The target is a DUF3850 domain-containing protein from Rosenbergiella, and the sequence used here may be a single domain of it.

Target: MAVIHELKINPEYFVEVKDGRKKAELRKADREFLRGDYLLLREWNGYRFDRQLPVKVTHILPVRDFIPGGDDWVIMSFRMVTLDDISEIISAKVNDAGESL

The site comprises a helix near the target's C-terminus, the neighbouring strands and the tail that follows. A 94-residue minibinder meets it with its first helix and last strands.

Starting binder: DKKEKIAKIFKEAAEVFQKNPDKLDKNIKEFKKILKKHFPNSSISVERYSDKDPDKTKAIIRVKGLEFTVRKGSLEFKYGKFSLSIEDGVINIQ

The two are predicted to dock like this:
């Protein structure tokens, strides 16, 4: 079952994701990221969160396979969410919140 | 189940909205039609909040714990604490 992970992102990178130019994130795997999970990218402007954007993880590259000292790092490839993803997203949000209908 | 039904309803509404995102009254009419199909024995509440600026006019449509807030150019869907919105072709979640 897919999970939604909230991640902070700087405004200049947020714009690149929104415009379809940035399709990957390098992150320390402080939690389990899996293919098919969603990232909710939250634009942080230094004072407060502004815009946000969901993306779906399509591939995970463990950095440790290529770089000594990369044990905790992954590169996540992702794409923009579409209407076809909505059923899965609703299921993920409802399960995280329990029986909150 | 409830989750699948809710997802189907939102997807249907979102597809209608994205075809004509600026047509507020058409979208209200189509959303009522979608909701009546899925809840034929329930009353659908529609509250329209008119504004001097037509871009700020909104309608809130409710049935069975579902809530749509529709404006010219934006759609918000709420169910419990879950919220999903569409504006400028971008899908957001809460």
């Amino acid at each position: 079952m897919a999970v939604i992970h909230e991640l902070k992102i700087n405004p200049e990178y947020f714009v690149e994701v929104k415009d379809g130019r940035k399709k990957a994130e390098l992150r320390k795997a402080d939690r389990e990221f899996l293919r098919g999970d969603y990232l909710l990218l939250r634009e942080w402007n230094g004072y407060r969160f502004d815009r946000q954007l969901p993306v779906k993880v399509t591939h995970i590259l463990p950095v440790r396979d290529f770089i000594p000292g990369g044990d905790d790092w992954v590169i996540m490839s992702f794409r923009m969410v579409t209407l076809d993803d909505i059923s899965e997203i609703i299921s993920a949000k409802v399960n995280d919140a329990g029986e909150s209908l | 189940d409830k989750k699948e039904k809710i997802a189907k309803i939102f997807k249907e509404a979102a597809e209608v909205f994205q075809k004509n995102p600026d047509k507020l009254d058409k979208n209200i009419k189509e959303f009522k039609k979608i909701l009546k199909k899925h809840f034929p024995n329930s009353s659908i509440s529609v509250e329209r909040y008119s504004d001097k600026d037509p871009d700020k006019t909104k309608a809130i449509i409710r049935v069975k714990g579902l809530e749509f807030t529709v404006r010219k150019g934006s759609l918000e869907f709420k169910y419990g604490k879950f919220s999903l919105s569409i504006e400028d072709g971008v899908i957001n979640i809460q």

All structures and binding outcomes here are computed by a model, not measured. Each round changes the parent, the best design so far.

## Round 1: A14M + E15S

A14M + E15S gives a poorer predicted binder and is dropped. Both binder helix positions originally rest against target L83. M14 also reaches target I86, but S15 only grazes L83, and binder Q18 loses it. Either crowding by methionine or thinner cover of the leucine could be responsible.

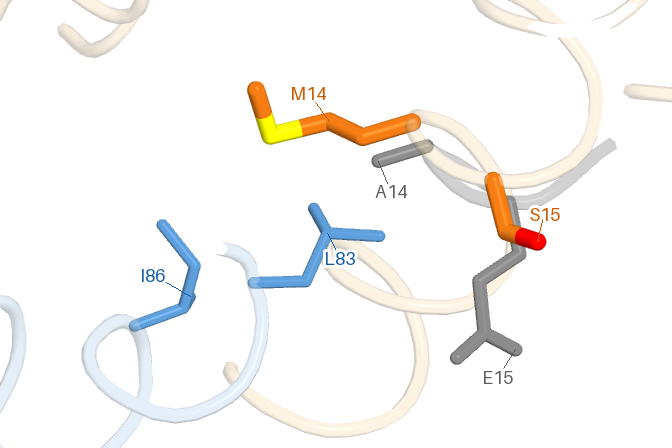
A14M + E15S beside target L83 and I86, with old side chains gray, new ones orange and target residues blue. Only one of the repeated predictions is pictured each time, with dashes for its possible hydrogen bonds; the text counts only contacts that most of the models share.

## Round 2: Q18S + K81M

Q18S + K81M leaves predicted binding about level, so the parent stays. Shortening binder Q18 removes its contact with target L83, which appears dispensable. Binder loop position 81 makes no lasting target contact as lysine or methionine.

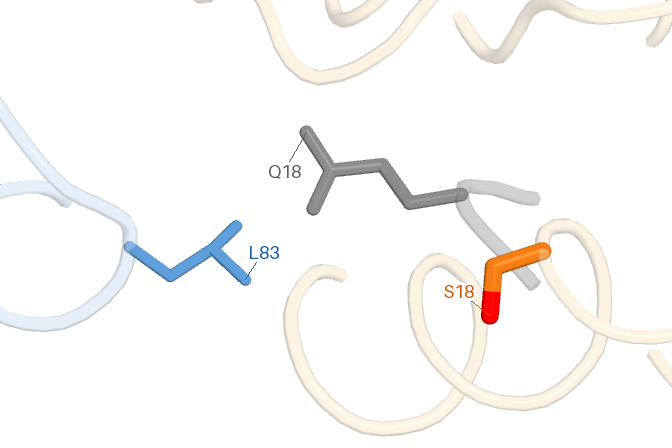
Q18S near target L83.

## Round 3: Y79K + G80D

With Y79K + G80D, the model sees little difference, and neither is kept. Binder K79 lies against target L101 as the tyrosine did. Binder D80 touches target E99, but the like charges may cancel any benefit.

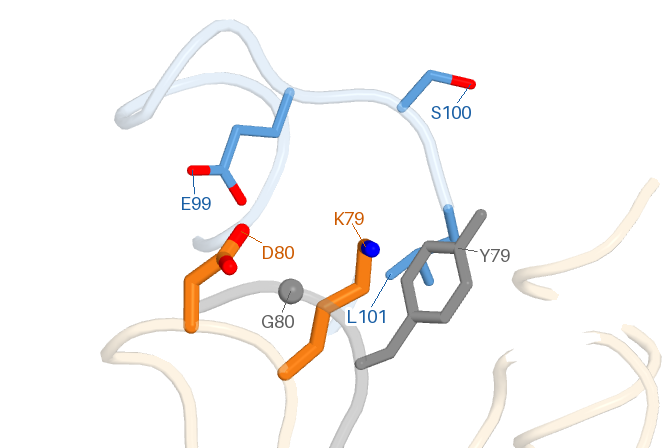
Y79K + G80D with target E99, S100 and L101.

## Round 4: F82L + I91M

F82L + I91M is predicted to bind much like the parent and is set aside. Binder L82 keeps target I90 and trades K93 for L101. Binder M91 covers target V81, T82, L83 and I86, as isoleucine did. Both strand positions stay hydrophobic, which probably explains the tolerance.

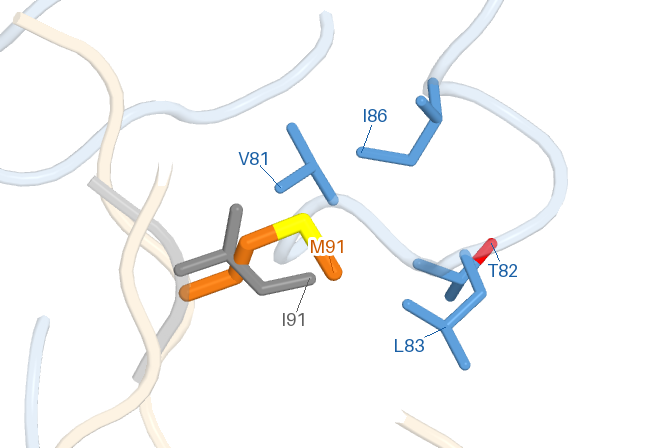
I91M against target V81, T82, L83 and I86.

## Round 5: Y79N

Y79N has no clear effect on predicted binding and is not retained. Asparagine still touches target L101, so this parent seems not to need an aromatic ring there.

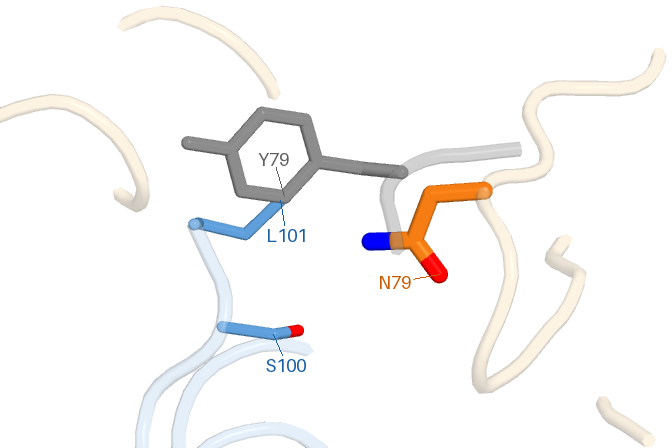
Y79N beside target S100 and L101.

## Round 6: I93V

Predicted binding holds steady with I93V, and the parent stands. Binder I93, on the last strand, sits among hydrophobic target residues I4, L40, P54 and I89. Valine loses the first two but keeps the others and the backbone hydrogen bond to target Q52, which is apparently enough.

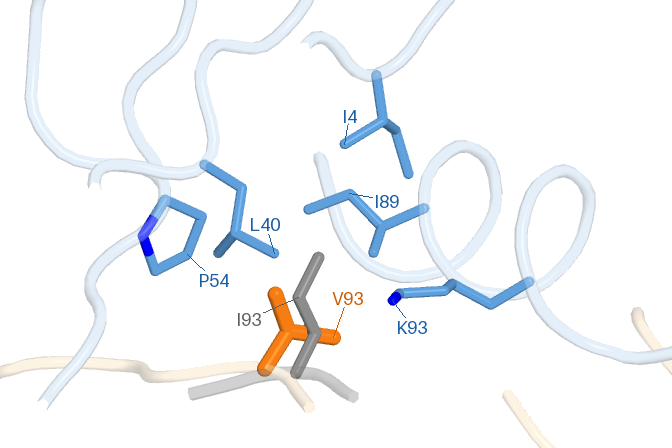
I93V among target I4, L40, P54, I89 and K93.

## Round 7: I93E

I93E is predicted to weaken binding and is discarded. The glutamate touches target L40 and forms a salt bridge with target K93, but loses I4, P54, I89 and the backbone bond to Q52. The ion pair probably cannot repay the cost of placing a charge in a nonpolar patch.

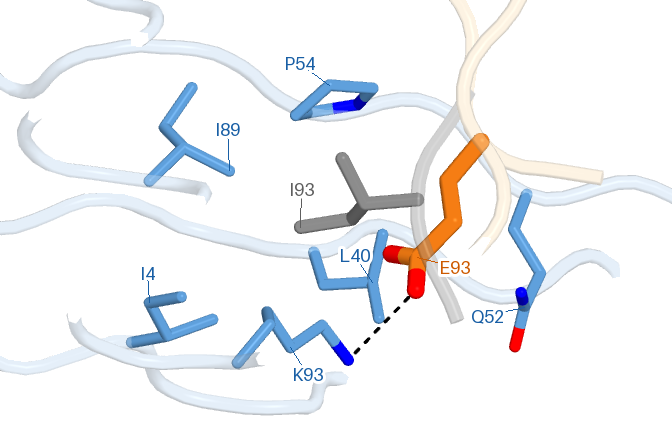
I93E with target I4, L40, Q52, P54, I89 and K93.

## Round 8: I91W + Q94K

By the model, I91W + Q94K is less likely to bind, so the parent remains. Binder W91 gains target P54 but loses T82, while binder A14 and Q18 come off target L83. Binder K94 lacks the backbone hydrogen bond that Q94 made with target K93. The bulky ring, the lost bond or both may be at fault.

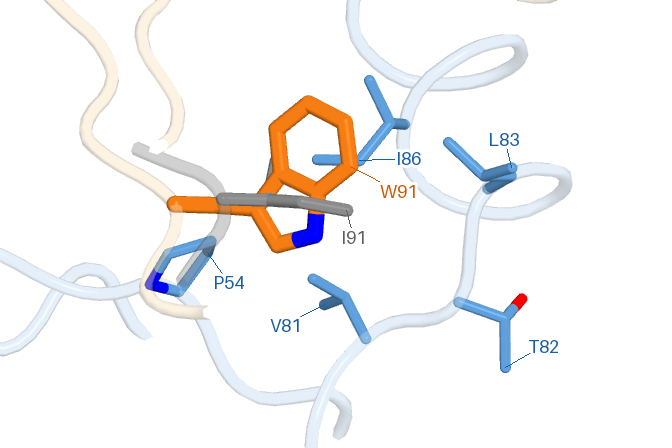
I91W beside target P54, V81, T82, L83 and I86.

## Round 9: K3E + I93R

K3E + I93R yields a far poorer predicted binder and is abandoned. The model cannot place it reliably, so the new contacts are unknown. In the parent, binder K3 lies against target S91 and V94 and hydrogen-bonds to N95. Reversing that charge could hurt, as could putting arginine in the hydrophobic seat of binder I93.

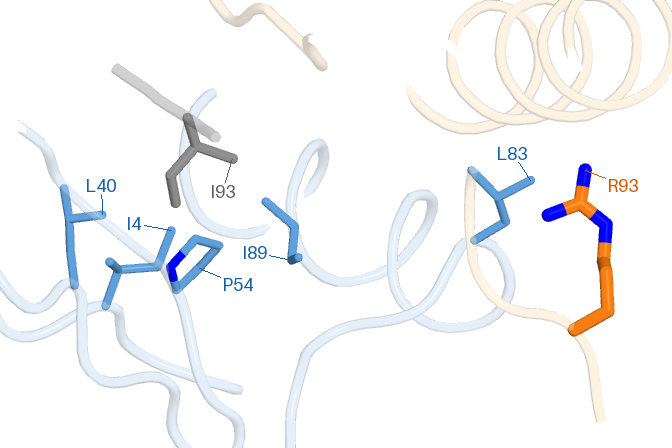
I93R, laid onto the parent's pose, near target I4, L40, P54, L83 and I89.

## Round 10: I6V + F10Y

I6V + F10Y makes little difference to predicted binding and is not kept. Binder position 6 only brushes target I90 with either residue, and Y10 rests on target I86 as phenylalanine did. These conservative helix changes leave the packing largely intact.

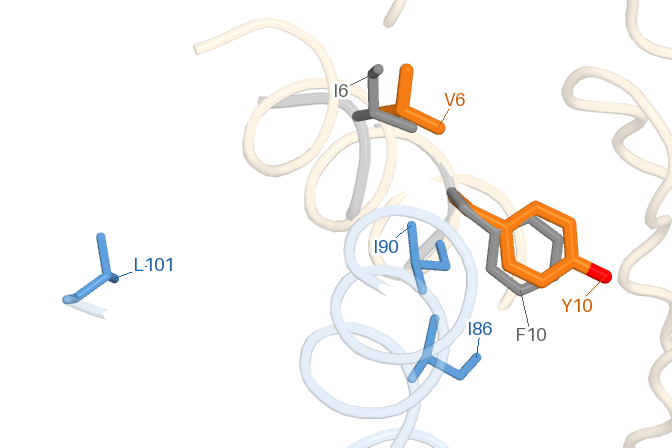
I6V + F10Y facing target I86, I90 and L101.

## Round 11: A7P + E15Y

A7P + E15Y weakens predicted binding and is dropped. Binder P7 keeps target I90 but loses S87, while Y15 retains target L83 and adds a hydrogen bond to D84. Proline disrupts helical hydrogen bonding, making it the likelier cause, though it is not tested alone.

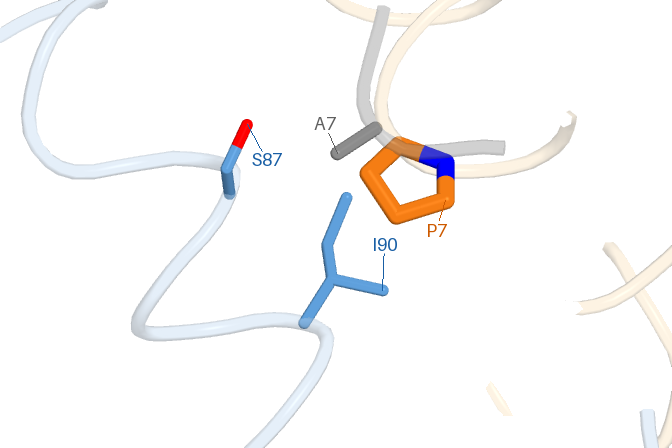
A7P beside target S87 and I90.

## Round 12: N92T

N92T is a better predicted binder and becomes the parent. Binder N92 lay against target Q52, whereas threonine only skims Q52, L53 and P54, so contacts do not explain the gain. Threonine's preference for strands may steady the binder's last strand.

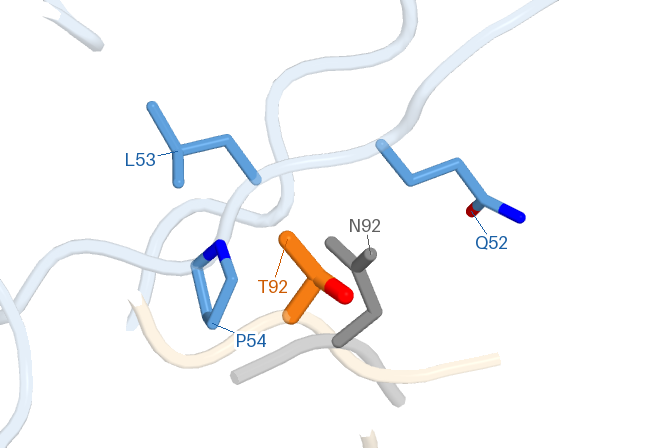
N92T alongside target Q52, L53 and P54.

## Round 13: A7S + F10L

A7S + F10L is about as likely to bind as the new parent, by the model, and is passed over. Binder S7 keeps target S87 and adds I86, which binder L10 also touches. A small residue at 7 and a hydrophobic one at 10 seem sufficient.

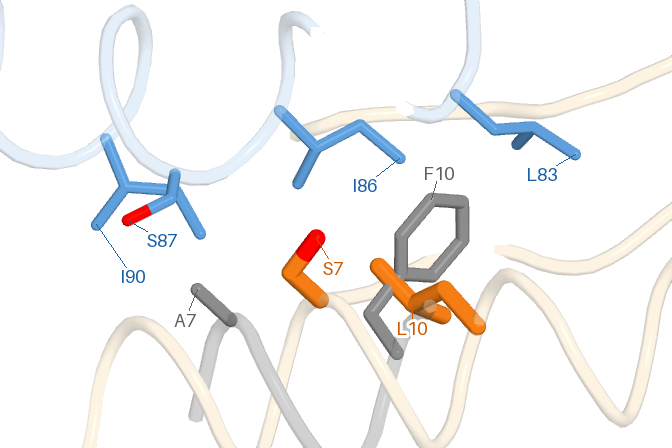
A7S + F10L against target L83, I86, S87 and I90.

## Round 14: T92M + I93M

T92M + I93M is predicted to strengthen binding, and both carry forward. Binder M92 reaches target F14, K18 and R51, where the ring and long side-chain stems offer nonpolar surface. Binder M93 keeps target L40, P54 and I89, adds K93, and pairs backbone to backbone with Q52. Longer, flexible side chains plausibly fit both places better, but their shares cannot be separated.

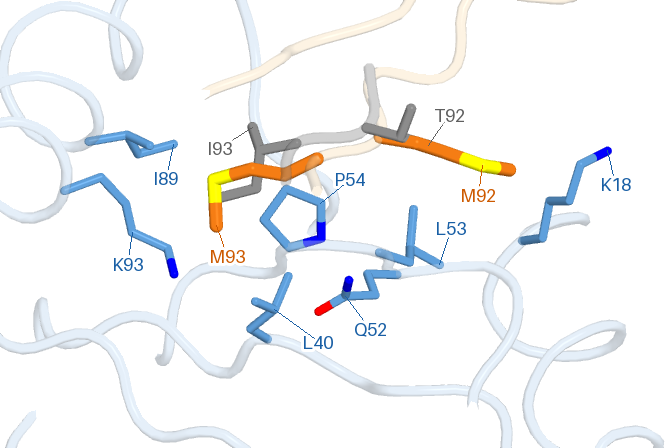
T92M + I93M with target K18, L40, Q52, L53, P54, I89 and K93.

## Round 15: A7K + M92T

A7K + M92T is much less likely to bind, by the model, and is rejected. Back at threonine, binder position 92 gives up target F14, K18 and R51. Binder K7 adds target I90 and a hydrogen bond to S91, yet binder I6 and Y79 lose target L101, and binder K11 loses L83. Both the shortened reach at 92 and a helix displaced by lysine may contribute.

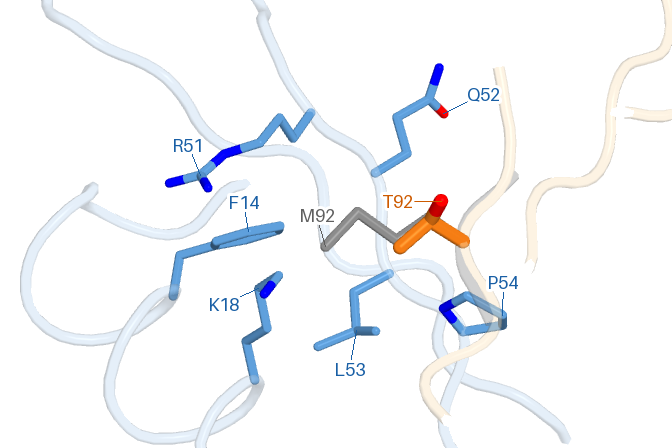
M92T near target F14, K18, R51, Q52, L53 and P54.

## Round 16: K2N + I6M

K2N + I6M makes a better predicted binder, which takes over as parent. Binder K2 simply lay against target L101, whereas N2 also touches S100 and hydrogen-bonds to the backbone of E99 and L101. Binder M6 keeps L101 and adds target V94. Together they appear to secure the target's tail, outweighing a lost salt bridge between binder K11 and target D84.

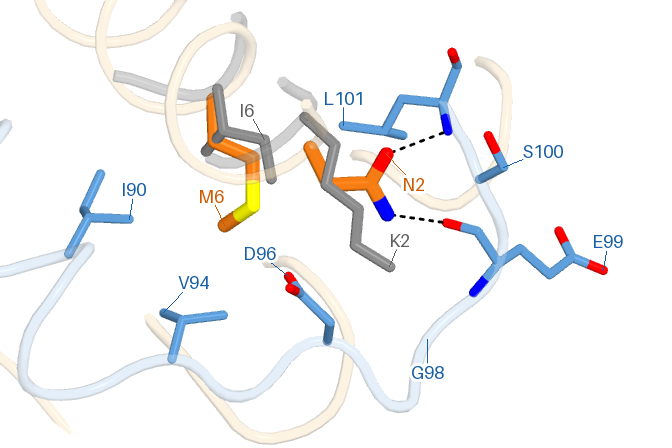
K2N + I6M with target I90, V94, D96 and the tail from G98 to L101.

## Round 17: Y79K

Y79K is predicted to weaken binding, so the tyrosine stays. In this parent, binder Y79 hydrogen-bonds to the backbone of target E99. Lysine keeps target L101 but loses that bond, and binder N2 loses its own bonds to the tail. Replacements were tolerated in rounds 3 and 5, so tyrosine probably matters once it shares this network with N2.

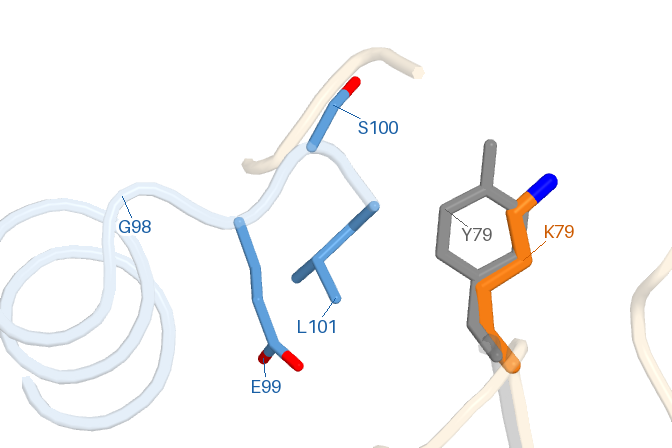
Y79K beside target G98, E99, S100 and L101.

## What the target wants

The best design comes from round 16 and carries K2N + I6M + N92M + I93M. It is a far better predicted binder than the start, and the model is confident of its interface.

Final binder: DNKEKMAKIFKEAAEVFQKNPDKLDKNIKEFKKILKKHFPNSSISVERYSDKDPDKTKAIIRVKGLEFTVRKGSLEFKYGKFSLSIEDGVIMMQ

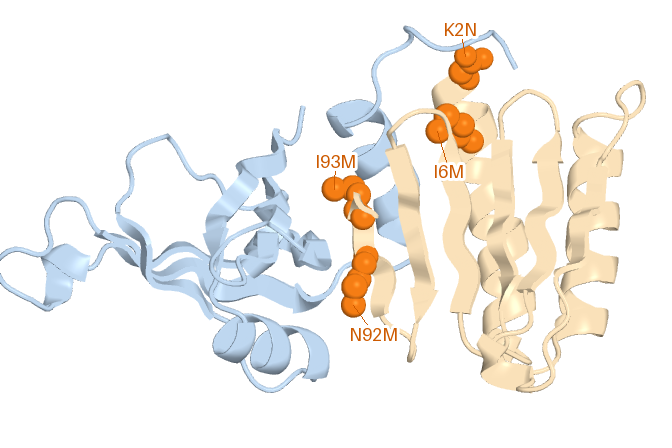
The final complex, with the target pale blue, the binder pale orange and side chains that differ from the start as orange spheres.

The predictions favor hydrophobic cover for the target helix at L83, I86 and I90, supplied by binder F10, F82, L84 and I91. Moderate swaps are tolerated at 10, 82 and 91, and binder positions 7 and 14 seem best kept small.

On the last strand, they favor an uncharged, hydrophobic residue at binder 93, facing target L40, P54 and I89, with backbone pairing to Q52. Beside it, methionine at 92 has the length to reach target K18 and R51.

At the target's tail, they favor nonpolar packing on V94 and L101, as binder M6 provides, plus hydrogen-bond donors for the exposed backbone, here binder N2, K3 and Y79.

The model disfavors charge at binder 93, and replacing Y79 with lysine once the tail is held. Proline or lysine at 7, tryptophan at 91 and glutamate at 3 also merit caution, though each appears only alongside another change.